# Editing a helical minibinder against ribonuclease VapC

This site on ribonuclease VapC from Haloarculaceae mixes hydrophobic side chains with hydroxyls, charged groups and exposed loop backbone. A binder has to cover the nonpolar surface while compensating the polar groups for any water it displaces. The starting design approaches this with two helices and 66 residues. All structures and outcomes here come from computation, and none from experiment.

Target sequence: MILDACFLIDLLEGDDAAVAKLDEISDDLLVVPTLVYTEVAVGIDPETAAGKRFEEIMDGIPLAPYDGEATRHAVDVQRDLQSRGERIGAVDAMIAGIALARGEPIVTRNAGEFARTPVRVSPY

Starting binder: SLTREYAEKHLRLIEEARRALDAIPGDDPEARRQEREAYEEFAEADRRLYEEFERRRAERRRAAAA

Structure prediction before any mutation:
Amino acid sequence: MILDACFLIDLLEGDDAAVAKLDEISDDLLVVPTLVYTEVAVGIDPETAAGKRFEEIMDGIPLAPYDGEATRHAVDVQRDLQSRGERIGAVDAMIAGIALARGEPIVTRNAGEFARTPVRVSPY
Amino acid sequence: SLTREYAEKHLRLIEEARRALDAIPGDDPEARRQEREAYEEFAEADRRLYEEFERRRAERRRAAAA
């Protein structure tokens, strides 16, 4: 299960749906893309309670780096979407590439961002 | 902090990749080669930074457990 930025932010805020989703998937292998980690981390002061909670959550979840196999998928996804006039952002294409390379769904509140890609989505 | 140091360096790599990808005109074979190269360059830089970050995180975890 690939966790996206909105899921991590919702967890940090104690959102009931995000907490329930985490409990539901607690037996799955969870990973956070490095791209997602950075997106959340730049918005958090590490010296605050939120920053310390973020560190605690992330200490238990492995990071998934962007790599060459993810590149192949990211390139393929964007070309397919561009042929339909539906390109997504470069970062979203990279995240999709990671999910496709691993054969795993993305846990997200916003299924629409990936709806036109082959990426499986696990909404909450 | 280790998190802040990583995130700031990583954000710069991400923004550089985004700008390079956004600057590629069209969808001809040359544009497609340039796009692949930009993604591959980012993947290598991202991997190096990630490996350094993970080594430092793992070391901090071991020190705290001792």

Each step edits the best design so far and is judged against it.

## Step 1: S1V + Y39I

S1V + Y39I is predicted to be strongly deleterious. Beforehand, binder S1 touches target P46, and binder Y39 lies against target Y66, T71, A74, V75 and M94. The edited binder cannot be placed reliably, so its contacts are unknown. Losing the broad aromatic ring is a plausible cause, though the edits are not separated. The starting design stays.

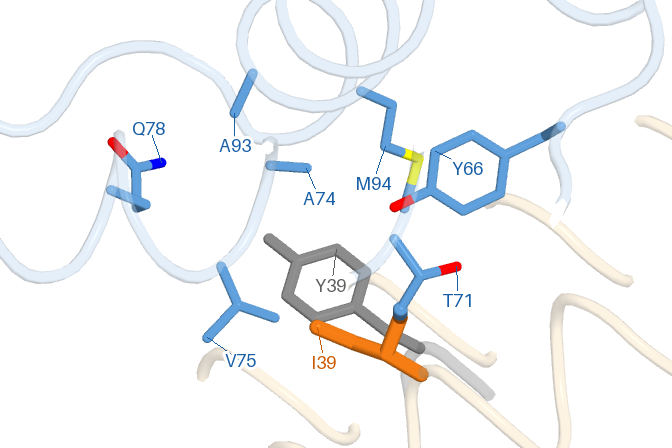
Y39I is shown with the old side chain in gray, the new one in orange, and target residues including Y66, V75 and M94 in blue. Throughout, dashed lines are the polar contacts of just the one model drawn; the text counts only contacts that most of the models share.

## Step 2: R4Q + E40L + R47Q

R4Q + E40L + R47Q is expected to enhance affinity. Binder Q4 keeps arginine's hydrogen bond to the target backbone at I44, adds another at A41 and meets P46. Binder L40 rests on target T71, which glutamate only grazed, and binder Q47 reaches target P65, where arginine had no stable partner. Uncharged side chains may fit these surfaces better, but the credit cannot be divided. All three carry forward.

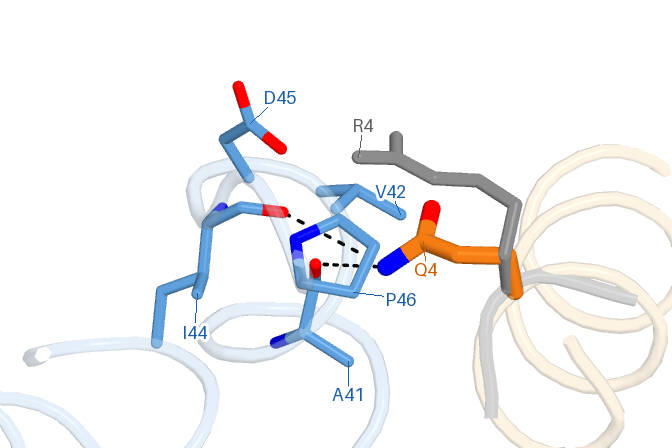
R4Q is shown beside target A41, I44 and P46.

## Step 3: T3L + Q4E + R57T

With T3L + Q4E + R57T, the design is far less likely to bind, by the model. Binder L3 still touches target Y37 but lacks the hydroxyl that bonded to target Y37 and E55. Binder E4 loses the bonds to the target backbone at A41 and I44, and binder T57 loses the one at M58. This combined loss of hydrogen bonds probably explains the drop, and the edits are discarded.

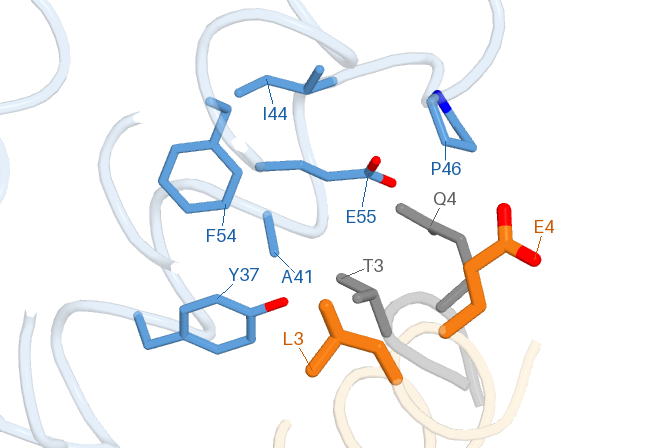
T3L and Q4E are shown with target Y37, E55, A41, I44 and P46.

## Step 4: Y50L

Y50L is predicted to boost binding and is kept. On the binder's second helix, leucine covers the same target residues as tyrosine: T34, L63 and P65. A compact aliphatic group may suit this largely nonpolar patch better. Shifts elsewhere could also contribute, including a new contact between binder Q47 and target D67.

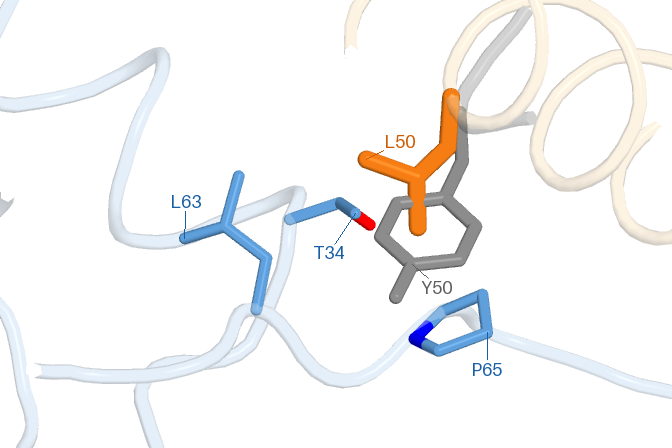
Y50L is shown against target T34, L63 and P65.

## Step 5: Q4M + A20S + R32Q

Q4M + A20S + R32Q is predicted to be neutral and is not adopted. Binder Q4, whose hydrogen bonds to the target backbone are absent from the current model, touches target P46, as does methionine. Binder position 20 has no lasting contact either way. Binder Q32 stays against target R79 and removes a pairing of like charges, with no net benefit in this combination.

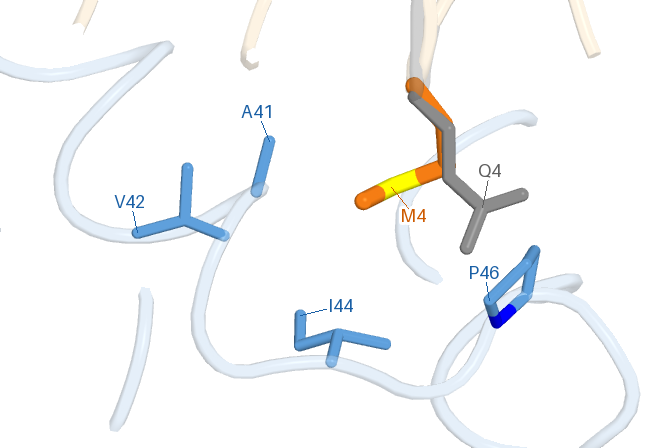
Q4M is shown near target A41, V42, I44 and P46.

## Step 6: A7Q + I14Y

A7Q + I14Y scores below the best design so far. On the first helix, binder Q7 gains a hydrogen bond to target Y37. Binder Y14 retains isoleucine's contacts with target L35 and T38, reaches V91 and bonds to E39. However, binder T3 loses its bonds to target Y37 and E55, suggesting that the larger residues displace more useful interactions than they add. Neither is kept.

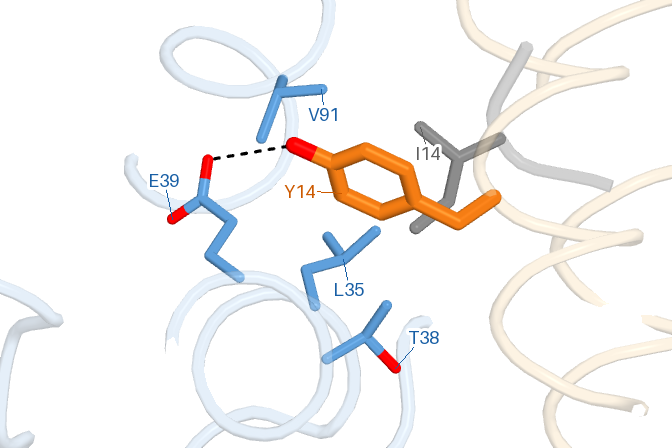
I14Y is shown among target L35, T38, E39 and V91.

## Step 7: A7E + L40W + L50M

A7E + L40W + L50M is expected to reduce affinity sharply. Binder E7 bonds to target Y37, and binder T3 again loses its hydrogen bonds, hinting that longer polar residues at position 7 compete with it. Binder W40 spreads from target T71 to G68, but binder M50 only brushes target T34, giving up leucine's hold on L63 and P65. The set is dropped.

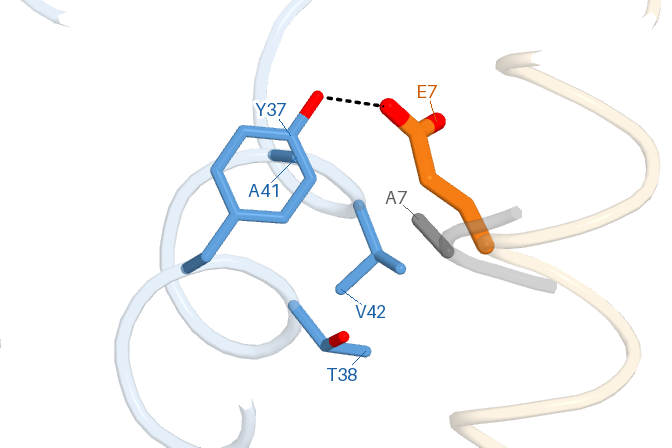
A7E is shown beside target Y37, T38, A41 and V42.

## Step 8: E51R + A66Q

E51R + A66Q is predicted to be beneficial, and both edits carry forward. Neither binder position 51, on the second helix, nor 66, at the C-terminus, has a stable target contact before or after. The contacts do not explain this gain.

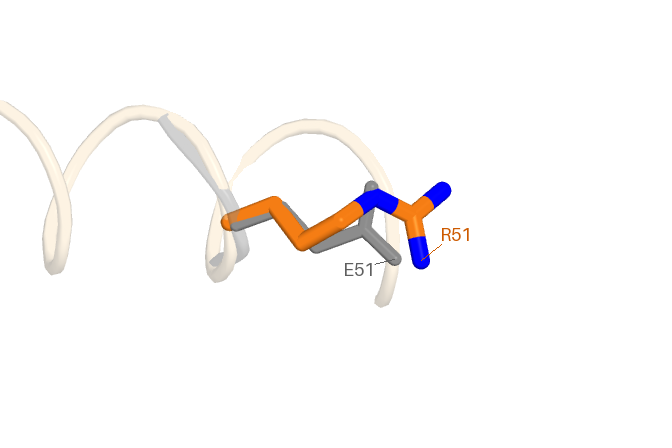
E51R is shown with no target residue close enough to draw.

## Step 9: H10N + A17L

H10N + A17L is predicted to diminish binding. Binder N10 keeps a hydrogen bond to target T38 and adds one to the backbone of T34, but loses histidine's packing against T34. Binder L17 newly reaches target M94. The ring may be missed, or leucine may fit poorly where alanine sat. Both edits are set aside.

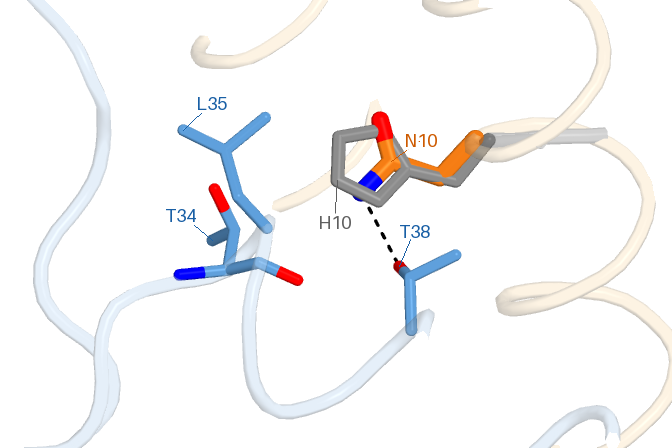
H10N is shown with target T34, L35 and T38.

## Step 10: Q4V

Q4V scores about level with the best design so far. Valine meets target P46 just as glutamine does, which suggests that this contact needs no amide. The binder keeps Q4.

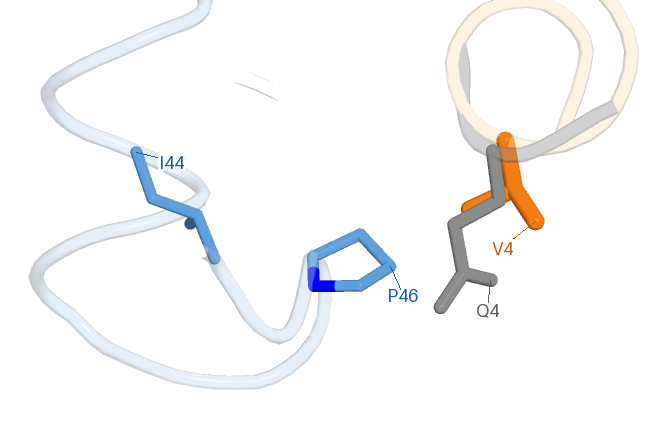
Q4V is shown next to target I44 and P46.

## Step 11: R61Q

R61Q is expected to leave affinity essentially unchanged. Binder R61 forms a salt bridge with target D59, whereas glutamine finds no steady partner. The bridge seems to add little, perhaps because water competes for both charges. The edit is not retained.

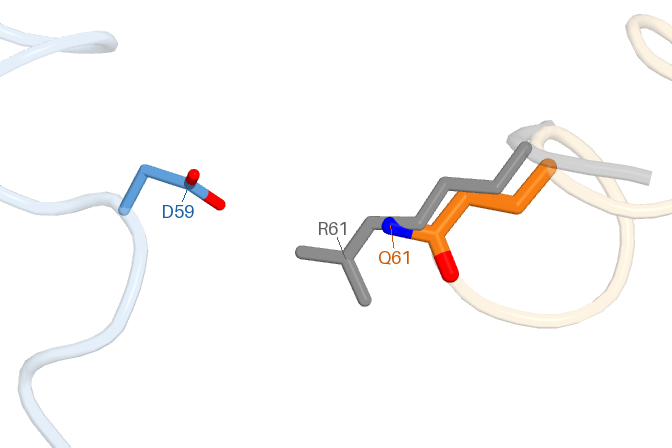
R61Q is shown near target D59.

## Step 12: Q47N

Q47N makes the design less likely to bind, by the model. The shorter amide still touches target P65 and gains a hydrogen bond to the backbone of Y66, but loses contact with D67. Glutamine's reach appears to be worth more than the new bond, and binder Q47 stays.

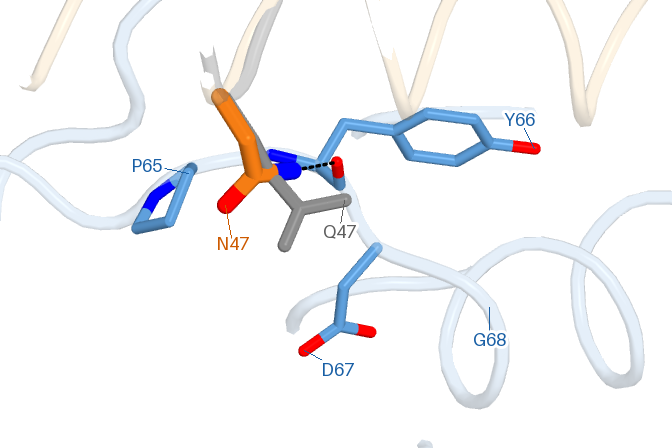
Q47N is shown along target P65, Y66, D67 and G68.

## Step 13: D46N + F53I

D46N + F53I scores far below the best design so far. Binder D46 bonds to target T34 and the backbone of Y66, whereas asparagine only skims Y66. Binder F53 lies against target Y37 and L63, and isoleucine holds neither. Losing the carboxylate, a strong hydrogen-bond acceptor, or the ring, or both could account for the fall. The pair is discarded.

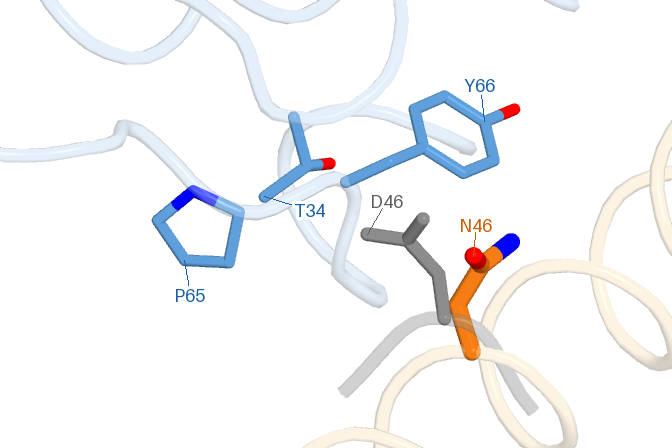
D46N is shown with target T34, P65 and Y66.

## Step 14: Q4N

The predicted effect of Q4N is neutral. Asparagine preserves the contact with target P46, adding to the evidence that this binder position is tolerant. The bridge from binder R61 to target D59 also disappears without evident cost. Glutamine remains in place.

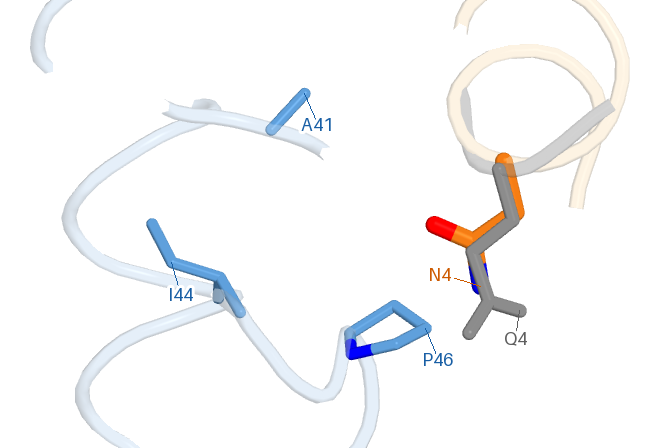
Q4N is shown beside target A41, I44 and P46.

## Step 15: R18N + E35S

R18N + E35S leaves the design about as likely to bind, by the model. Binder position 18 only grazes target A90 and V91 with either residue. Serine gives up the salt bridge from binder E35 to target R87, so this ion pair also looks dispensable. Neither edit carries forward.

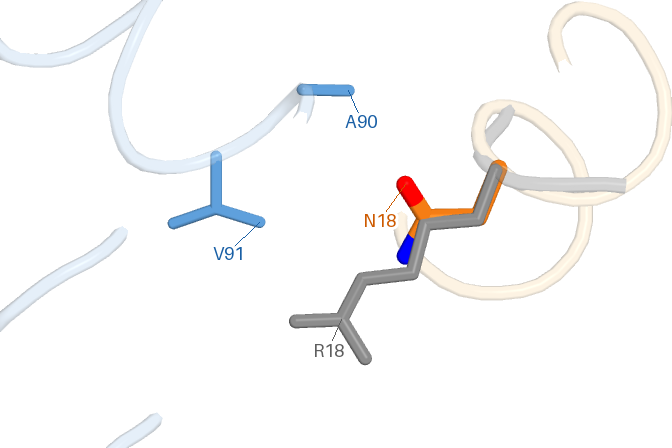
R18N is shown near target A90 and V91.

## Step 16: E35L + Q47E

E35L + Q47E is predicted to diminish binding greatly and is dropped. Binder L35 trades the bridge to target R87 for contact with R79. Binder E47 loses target D67 and scarcely reaches P65, while binder D46 loses its packing against target T34. Since the bridge seems expendable in step 15, a negative charge near target D67 is the likelier cause, though it is not tested alone.

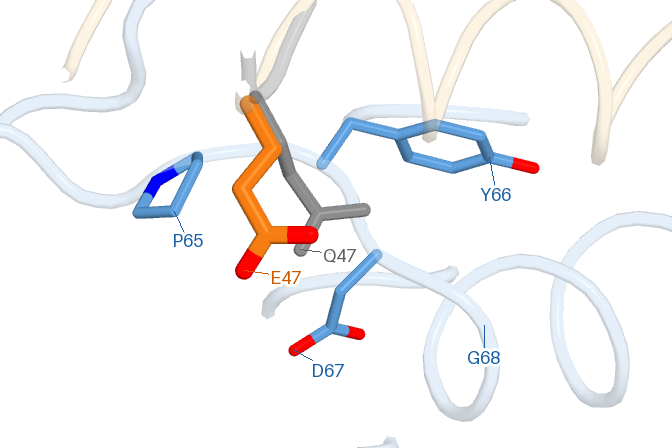
Q47E is shown along target P65, Y66, D67 and G68.

## The resulting design

The best design overall comes from step 8 and carries R4Q + E40L + R47Q + Y50L + E51R + A66Q. By the model, it is far more likely to bind than the starting design.

Final binder: SLTQEYAEKHLRLIEEARRALDAIPGDDPEARRQEREAYLEFAEADQRLLREFERRRAERRRAAAQ

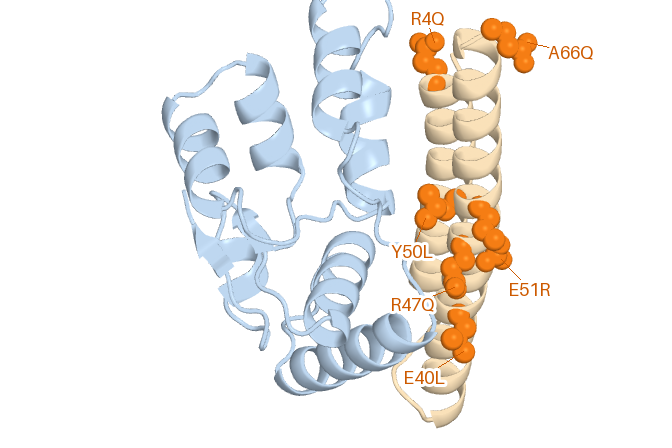
The whole final complex is shown with the target in pale blue, the binder in pale orange, and side chains that differ from the start as orange spheres.

## What this target wants from a binder

On the binder's second helix, the predictions favor hydrophobic coverage around well-placed polar groups. Single edits support leucine over tyrosine at position 50, against target T34, L63 and P65, and glutamine over asparagine at 47, spanning target P65 and D67. Combined edits suggest keeping aromatic rings at 39, against target V75 and M94, and at 53, against target Y37 and L63. They also point to aspartate at 46, bonding to target T34 and the Y66 backbone. Binder L40 covers target T71, and binder F42, never edited, covers target L35, Y66 and M94.

On the first helix, the favored arrangement has a hydroxyl at position 3 for target Y37 and E55, a small residue at 7, and binder H10 and I14 around target T38, all inferred from combined edits. Position 4 accepts varied uncharged side chains, and the salt bridges from binder E35 and R61 appear optional.

The predictions argue against longer polar residues at binder position 7, an acid at 47, and replacing the contacting aromatic rings at 39 and 53 with isoleucine. Added contacts tend not to improve predicted binding when they come at the expense of those already holding the interface together.